# Changes to a minibinder against a chalcone isomerase domain-containing protein

The target is a bacterial chalcone isomerase domain-containing protein.

Target sequence: MVAIMLLTAGPSAHAVTVEGVTFAETYQVEDTELHLRGSGLLRYLVFIKAYVGAFYLLPQEDARQALGPTPRRLELEYFHTISASDFADATRQKIADNVTADTLAALSARLEQFNALYRDVQPGDRYALTYRPGDGTELSLNGTPLGRIAGDDFAAAVFAIWLGTDPIDNDFRDALLGVQ

Starting binder: QIFSEFTLLSLYKAYLIAFGEFLEEYFDLVKEKGEENFSPEEREYFRKNGEHFVKAGEIFAKMFKDLAEQ

Computed backbone of the complex, before any changes:
């Protein structure tokens, strides 16, 4: 009887590799399966490989709606030692650059709650941001949840750092959205 | 934006390694065939990337100067 051969591995989970870093093609959050939309490398000062990232959306979702009321996930794996305070400073600065003063004031307490979640990272450490409408934005480090911040407005502001109209890097945004 | 000393040193190390590799590539080609025999493509490659390394070096110099003045 060869029924045991039914245990042969099915097709391997497909993954993409960017600069030696592997990202799964799907991510499951509760009852929702998100699909890899794009991935890329962020360079600093042309030659320094700062980090790689992968962005996940529902397969039917339009990339132009990435910051709307839709589940989404961004994974970023760093190639450098970066302090928690540098993450916090950069987040504060980029959000302030991309929102009105009134919006920043409305986000201020939650921005500081979010920034308190950051930890120092070493090369190979991976942050992830996962947003679900009505459930807020969760920051995790190497798969470990660090905390969650409420509000669709906060989620739009923090993801806009990479995916907004004035992102940290236009080519990185386009790679994450799969439009280049 | 001013990085913490810890982060700045990590980034500067990567810059120095990349610049050293670039210089090694240049001098290896000089040794192989001489600068007067570089193709137009080779000349533009070294010119363009040399400018990027100089600009990055100026940025790091400013960052270190700012850190030292804290």
């Amino acid at each position: 009887m060869v029924a045991i051969m039914l245990l042969t591995a099915g097709p391997s989970a497909h993954a993409v590799t960017v600069e030696g870093v592997t990202f799964a093609e799907t991510y499951q959050v509760e009852d929702t399966e998100l699909h890899l939309r794009g991935s890329g490398l962020l360079r600093y000062l042309v030659f320094i490989k700062a980090y790689v990232g992968a962005f996940y959306l529902l397969p039917q979702e339009d990339a132009r709606q990435a910051l709307g009321p839709t589940p989404r996930r961004l994974e970023l794996e760093y190639f450098h030692t970066i302090s928690a305070s540098d993450f916090a400073d950069a987040t504060r600065q980029k959000i302030a650059d991309n929102v009105t003063a009134d919006t920043l004031a409305a986000l201020s307490a939650r921005l500081e709650q979010f920034n308190a979640l950051y930890r120092d990272v070493q090369p190979g450490d991976r942050y992830a941001l996962t947003y679900r409408p009505g459930d807020g934005t969760e920051l995790s480090l190497n798969g470990t949840p660090l905390g969650r911040i409420a509000g669709d407005d906060f989620a739009a502001a923090v993801f806009a750092i990479w995916l907004g109209t004035d992102p940290i890097d236009n080519d990185f945004r386009d790679a994450l959205l799969g439009v280049q | 934006q001013i990085f913490s000393e810890f982060t700045l040193l990590s980034l500067y190390k990567a810059y120095l390694i990349a610049f050293g590799e670039f210089l090694e590539e240049y001098f290896d080609l000089v040794k192989e065939k001489g600068e007067e025999n570089f193709s137009p493509e080779e000349r533009e490659y070294f010119r363009k990337n040399g400018e990027h390394f100089v600009k990055a070096g100026e940025i790091f110099a400013k960052m270190f100067k700012d850190l030292a003045e804290q």

All structures and binding effects here are computed, and none is measured.

## p.His52Asn

His52, in the binder's second helix, rests against target loop residue Val46 and neighboring Phe47. With p.His52Asn, binding is expected to increase over the starting design, so this candidate becomes the parent. Asn52 touches only Phe47, while binder Ser10 gains packing against target Thr81. The smaller side chain may let the binder settle more comfortably.

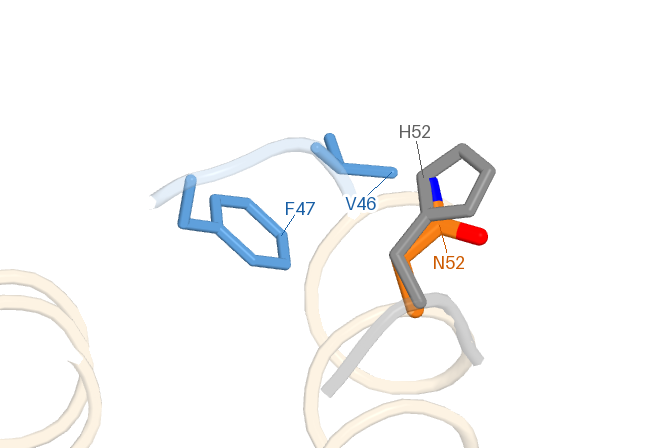
p.His52Asn beside target Val46 and Phe47, with the old side chain gray, the new one orange and target residues blue. Each close-up shows one of several predicted models, with close polar atoms joined by dashes; the discussion ignores those that don't recur across predictions.

## p.Phe53Tyr

Next along that helix, Phe53 also leans on target Phe47. Once p.Phe53Tyr is made, the binder is predicted to grip far more loosely than the parent. The ring contact survives, so contacts alone don't explain the drop. Burying an unpaired hydroxyl may be the cost.

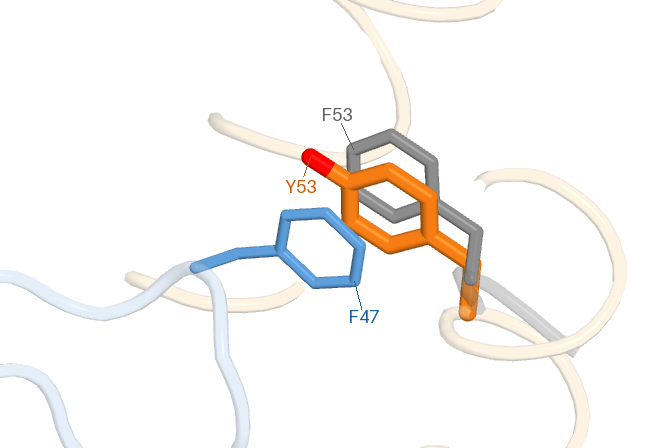
p.Phe53Tyr with target Phe47.

## p.Ala18Gln

Ala18, in the binder's first helix, just grazes target Phe47. Against the parent, p.Ala18Gln comes out worse in the prediction. Gln18 packs against Phe47 and hydrogen-bonds to its backbone, but that may not repay stripping water from an amide in greasy surroundings.

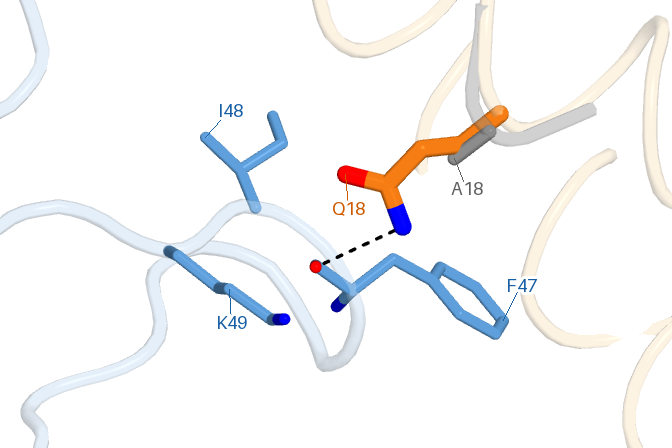
p.Ala18Gln with target Phe47, Ile48 and Lys49.

## p.Ser10Ala + p.Phe60Trp

Ser10, in the first helix, hydrogen-bonds to target His80 and the Thr81 backbone. Phe60, in the second, covers target Leu45 and Ile48. With both changes in place, the modelled binder badly underperforms the parent. No reliable bound arrangement emerges. Losing the hydroxyl, enlarging the ring or both could be responsible.

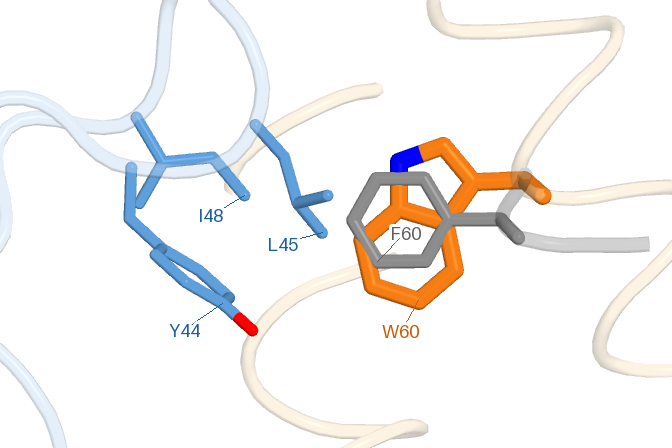
p.Phe60Trp with target Tyr44, Leu45 and Ile48.

## p.Tyr15Lys

Tyr15, in the first helix, lies against target Ile48. Applied to the parent, p.Tyr15Lys strongly disfavors predicted binding. The candidate has no dependable docking position. A charged, flexible side chain probably replaces the ring poorly, either beside Ile48 or within the binder's own fold.

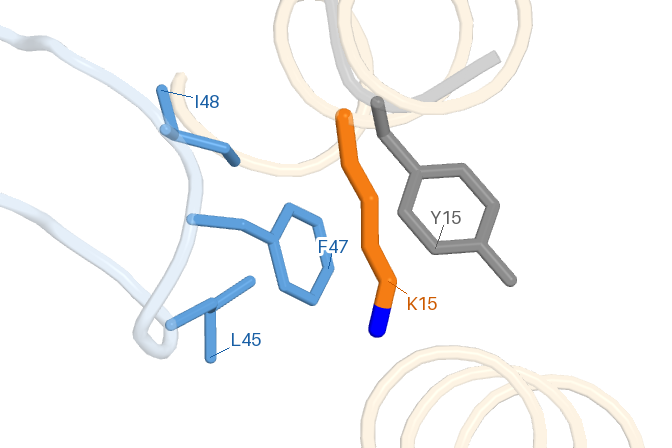
p.Tyr15Lys with target Leu45, Phe47 and Ile48.

## p.Phe6Tyr

Near the start of the first helix, Phe6 contacts target Thr81. For p.Phe6Tyr, binding is expected to stay about level, and the parent is retained. Tyr6 only brushes Thr81, suggesting a peripheral contact with room for a hydroxyl.

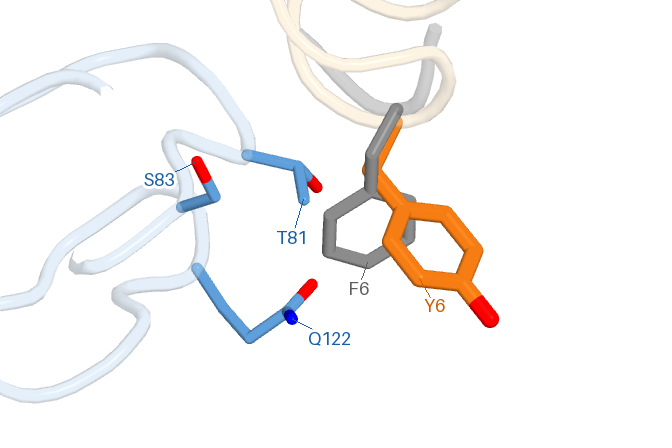
p.Phe6Tyr with target Thr81, Ser83 and Gln122.

## p.Ser4Phe

Ser4, in the binder's N-terminal loop, hydrogen-bonds to target Ser83 and Asp86, and its backbone also bonds to Asp86. Once p.Ser4Phe is made, the predicted grip is much looser than the parent's. The binder cannot be placed with confidence. Phenylalanine lacks the hydroxyl and likely crowds this polar spot.

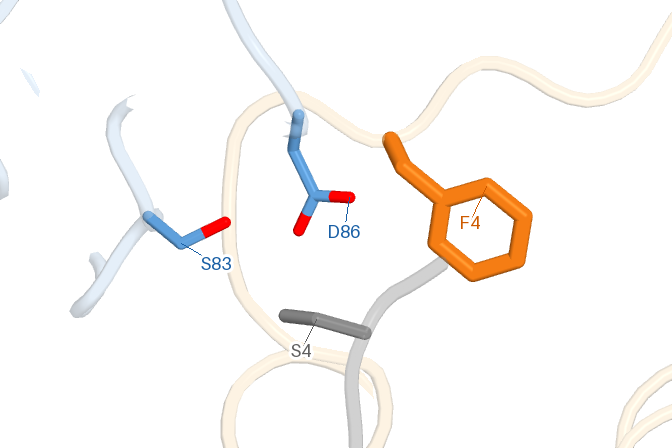
p.Ser4Phe laid onto the parent's pose, with target Ser83 and Asp86.

## p.Asn49Ile

Asn49, in the binder's second helix, sits against target Phe47. The computed result for p.Asn49Ile is worse than the parent's. Ile49 still meets Phe47, but binder Tyr15 loses target Ile48. Branching close to the backbone may disturb the local fit, despite the added hydrophobic surface.

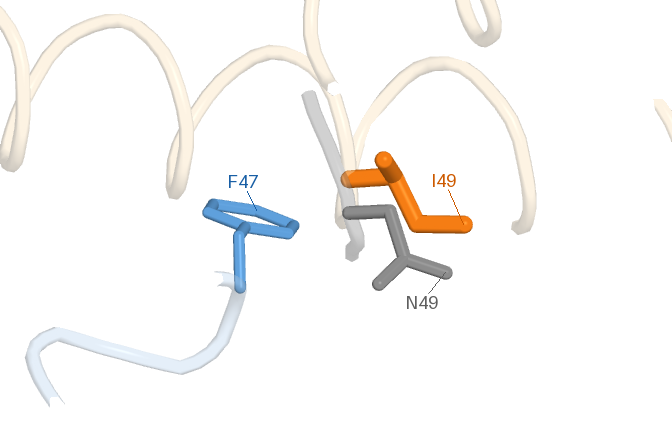
p.Asn49Ile with target Phe47.

## p.Leu11Arg

Leu11 reaches from the first helix to target Tyr44 and His80. With p.Leu11Arg in place, the binder is predicted to fall far short of the parent. No convincing complex emerges, plausibly because a long, charged side chain cannot be buried where leucine fits against those rings.

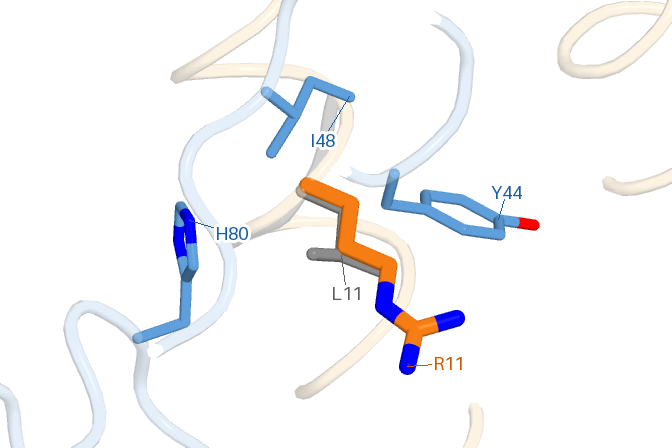
p.Leu11Arg laid onto the parent's pose, with target Tyr44, Ile48 and His80.

## p.Ile2Asn + p.Met63Gln

Ile2, in the N-terminal loop, skims target Asp86, and Met63, in the second helix, skims target Tyr44. Applied together, these changes favor predicted binding, and the candidate becomes the parent. Both contacts stay marginal and offer no explanation. Polar side chains may suit these edge positions, but neither change can be credited alone.

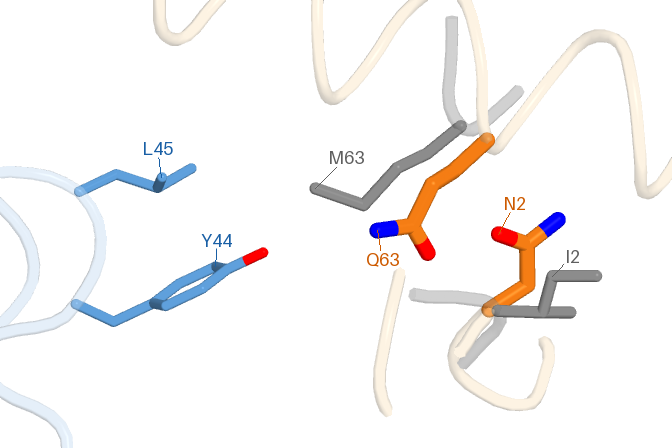
p.Ile2Asn + p.Met63Gln with target Tyr44 and Leu45.

## p.Ser10Asp

Binder Ser10 hydrogen-bonds to target His80 through both side chain and backbone, and bonds to the backbone of Thr81 while packing against it. With p.Ser10Asp, binding is expected to decrease sharply relative to the parent. The bound position becomes uncertain. Aspartate is larger, charged and normally unable to donate a side-chain hydrogen bond, so it probably cannot take over the hydroxyl's role.

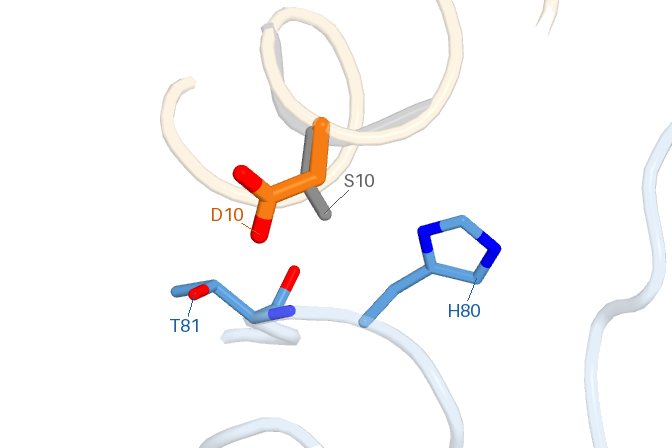
p.Ser10Asp laid onto the parent's pose, with target His80 and Thr81.

## p.Ala56Leu

Ala56, in the second helix, nestles against target Leu45. Once p.Ala56Leu is made, the modelled binder holds on far more loosely than the parent. Leu56 reaches target Phe47 as well, but binder Ile59 loses Leu45 and Tyr15 loses Ile48. The extra bulk seems to prop the surfaces apart.

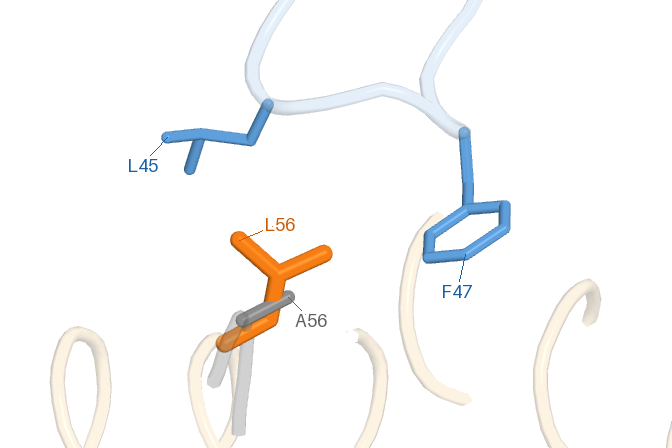
p.Ala56Leu with target Leu45 and Phe47.

## p.Ala56Thr

The same Ala56, whose methyl meets target Leu45, now becomes threonine. The prediction puts p.Ala56Thr behind the parent, though less drastically than leucine. Thr56 keeps the Leu45 contact. Both results fit a tight space, and threonine is also less suited to a helix than alanine.

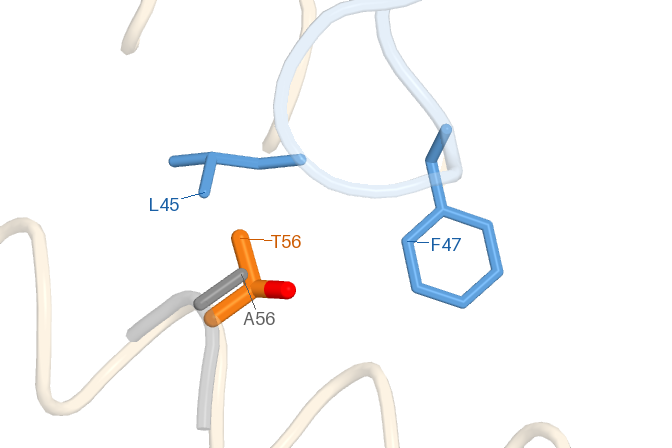
p.Ala56Thr with target Leu45 and Phe47.

## p.Phe3Leu

In the parent, N-terminal loop residue Phe3 spans target Tyr44 and Asp86. With p.Phe3Leu in place, the binder is predicted to underperform the parent. Leu3 keeps Asp86 but loses Tyr44, suggesting that the ring's reach and flat face matter.

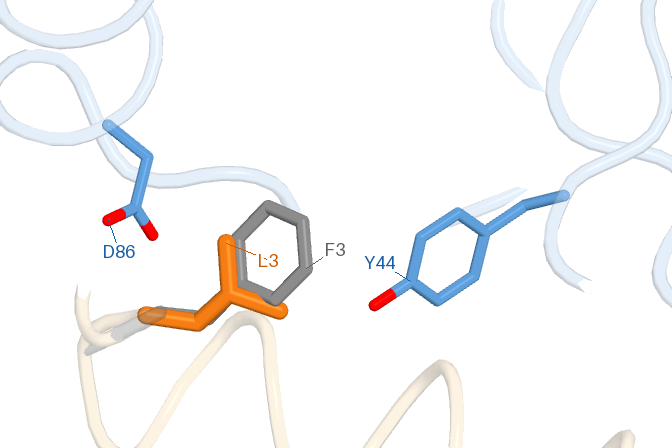
p.Phe3Leu with target Tyr44 and Asp86.

## p.Phe53Leu + p.Phe60Val

In the second helix, Phe53 meets target Phe47, and Phe60 meets target Leu45 and Ile48. Applied to the parent, this pair heavily disfavors computed binding. Leu53 keeps Phe47, but Val60 hardly reaches Leu45, and both it and binder Tyr15 lose Ile48. Binder Phe6 gains contact with target Thr81, Ile82 and Ser83. Shrinking the aromatics probably leaves the hydrophobic patch underfilled, though their separate effects are unknown.

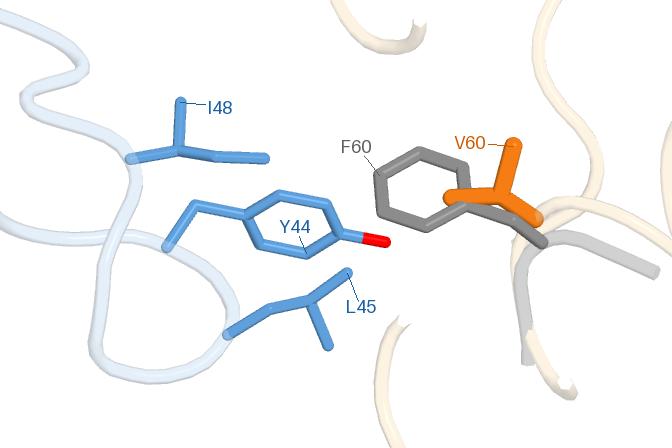
p.Phe60Val with target Tyr44, Leu45 and Ile48.

## p.Ala18Leu

Binder Ala18 still makes only glancing contact with target Phe47. With p.Ala18Leu, binding is expected to increase, and this candidate becomes the parent. Leu18 packs against both Phe47 and Ile48. Binder Tyr15 gives up Ile48, while Gln63 gains a hydrogen bond to target Tyr44. Taken with the glutamine result, this suggests spare room that rewards nonpolar bulk.

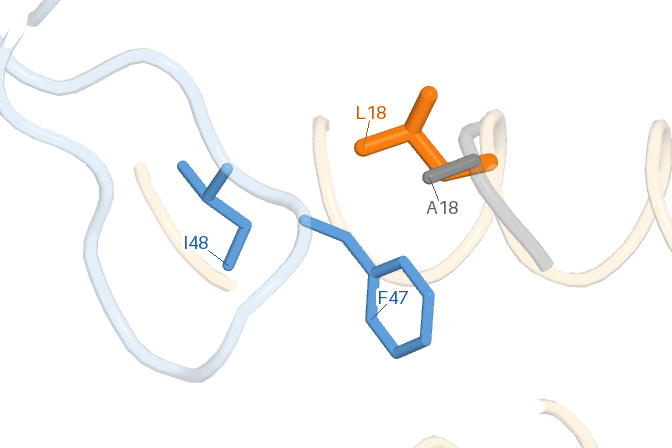
p.Ala18Leu with target Phe47 and Ile48.

## p.Ser4Pro

Binder Ser4 still ties the N-terminal loop to target Ser83 and Asp86 through hydrogen bonds. Once p.Ser4Pro is made, the predicted hold is far weaker than the parent's. The binder shifts: Pro4 lands on target Ala90 and Lys94, Phe3 leaves Asp86 and picks up Leu42 and Arg43, and Gln1 loses Asp86 and Ala90. Proline has neither a hydroxyl nor a backbone NH, so, like phenylalanine, it presumably breaks the polar anchor.

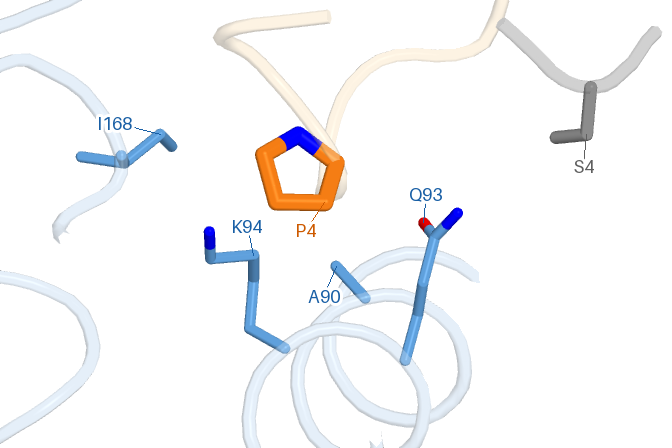
p.Ser4Pro with the parent laid onto the new pose, showing target Ala90, Gln93, Lys94 and Ile168.

## p.Phe3Tyr

Binder Phe3, lying against target Tyr44 and Asp86, now gains a hydroxyl. Compared with the parent, p.Phe3Tyr is predicted to bind worse. Tyr3 keeps both partners, but binder Thr7 stops packing against Asp86. The hydroxyl may nudge the loop out of place. Together with the leucine result, this points to a preference for a plain aromatic ring.

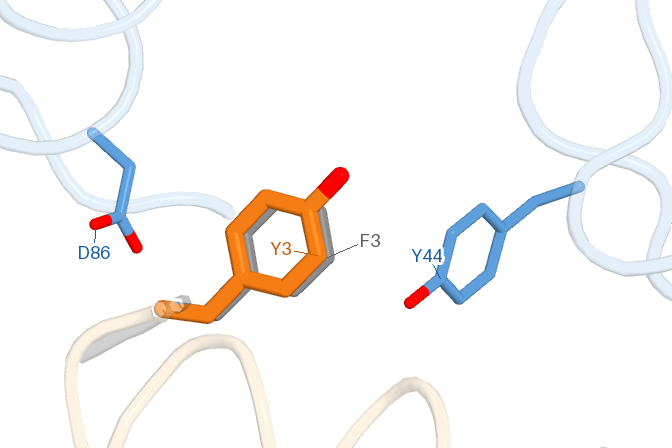
p.Phe3Tyr with target Tyr44 and Asp86.

## What this target wants from a binder

The best design carries p.Ile2Asn + p.Ala18Leu + p.His52Asn + p.Met63Gln. It is predicted to bind far better than the starting design, with a confidently modelled interface.

Final binder: QNFSEFTLLSLYKAYLILFGEFLEEYFDLVKEKGEENFSPEEREYFRKNGENFVKAGEIFAKQFKDLAEQ

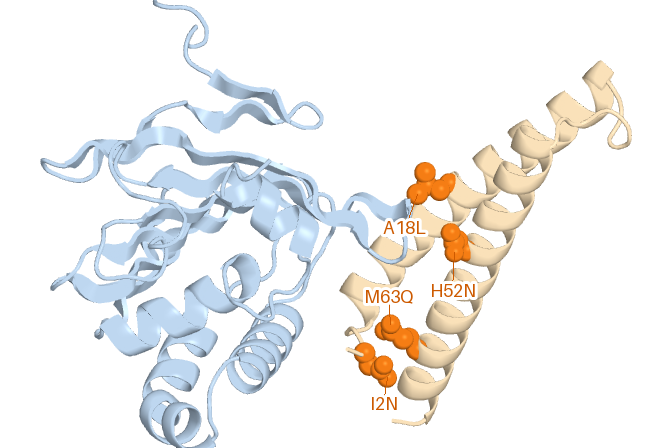
The final complex, with the target pale blue, the binder pale orange and side chains that differ from the start as orange spheres.

The predictions favor closely fitted, mostly nonpolar packing over target Tyr44 through Ile48. On the binder, that means Phe3 and Leu11 at Tyr44, Leu18 across Phe47 and Ile48, Phe53 at Phe47, and a small Ala56 at Leu45. Ala14, Ile59 and Phe60 complete the patch, although the first two are untested and Phe60 is changed only in pairs. Tyr15 is preferred to lysine, even though its Ile48 contact appears dispensable. At the rim, asparagine suits positions 49 and 52, and Gln63 bonds to target Tyr44.

Along target His80 through Asp86, the predictions favor small hydroxyl side chains. Binder Ser4 and the untested Thr7 hydrogen-bond to Ser83 and Asp86, while Ser10 bonds to His80 and Thr81.

They argue against charge at binder positions 10, 11 and 15, extra bulk at 56, a polar amide at 18, and phenylalanine or proline at 4. Tyrosine in place of phenylalanine is tolerated at 6 but disfavored at 3 and 53. An added contact alone does not ensure better predicted binding: the side chain also needs to suit the size and polarity of its site.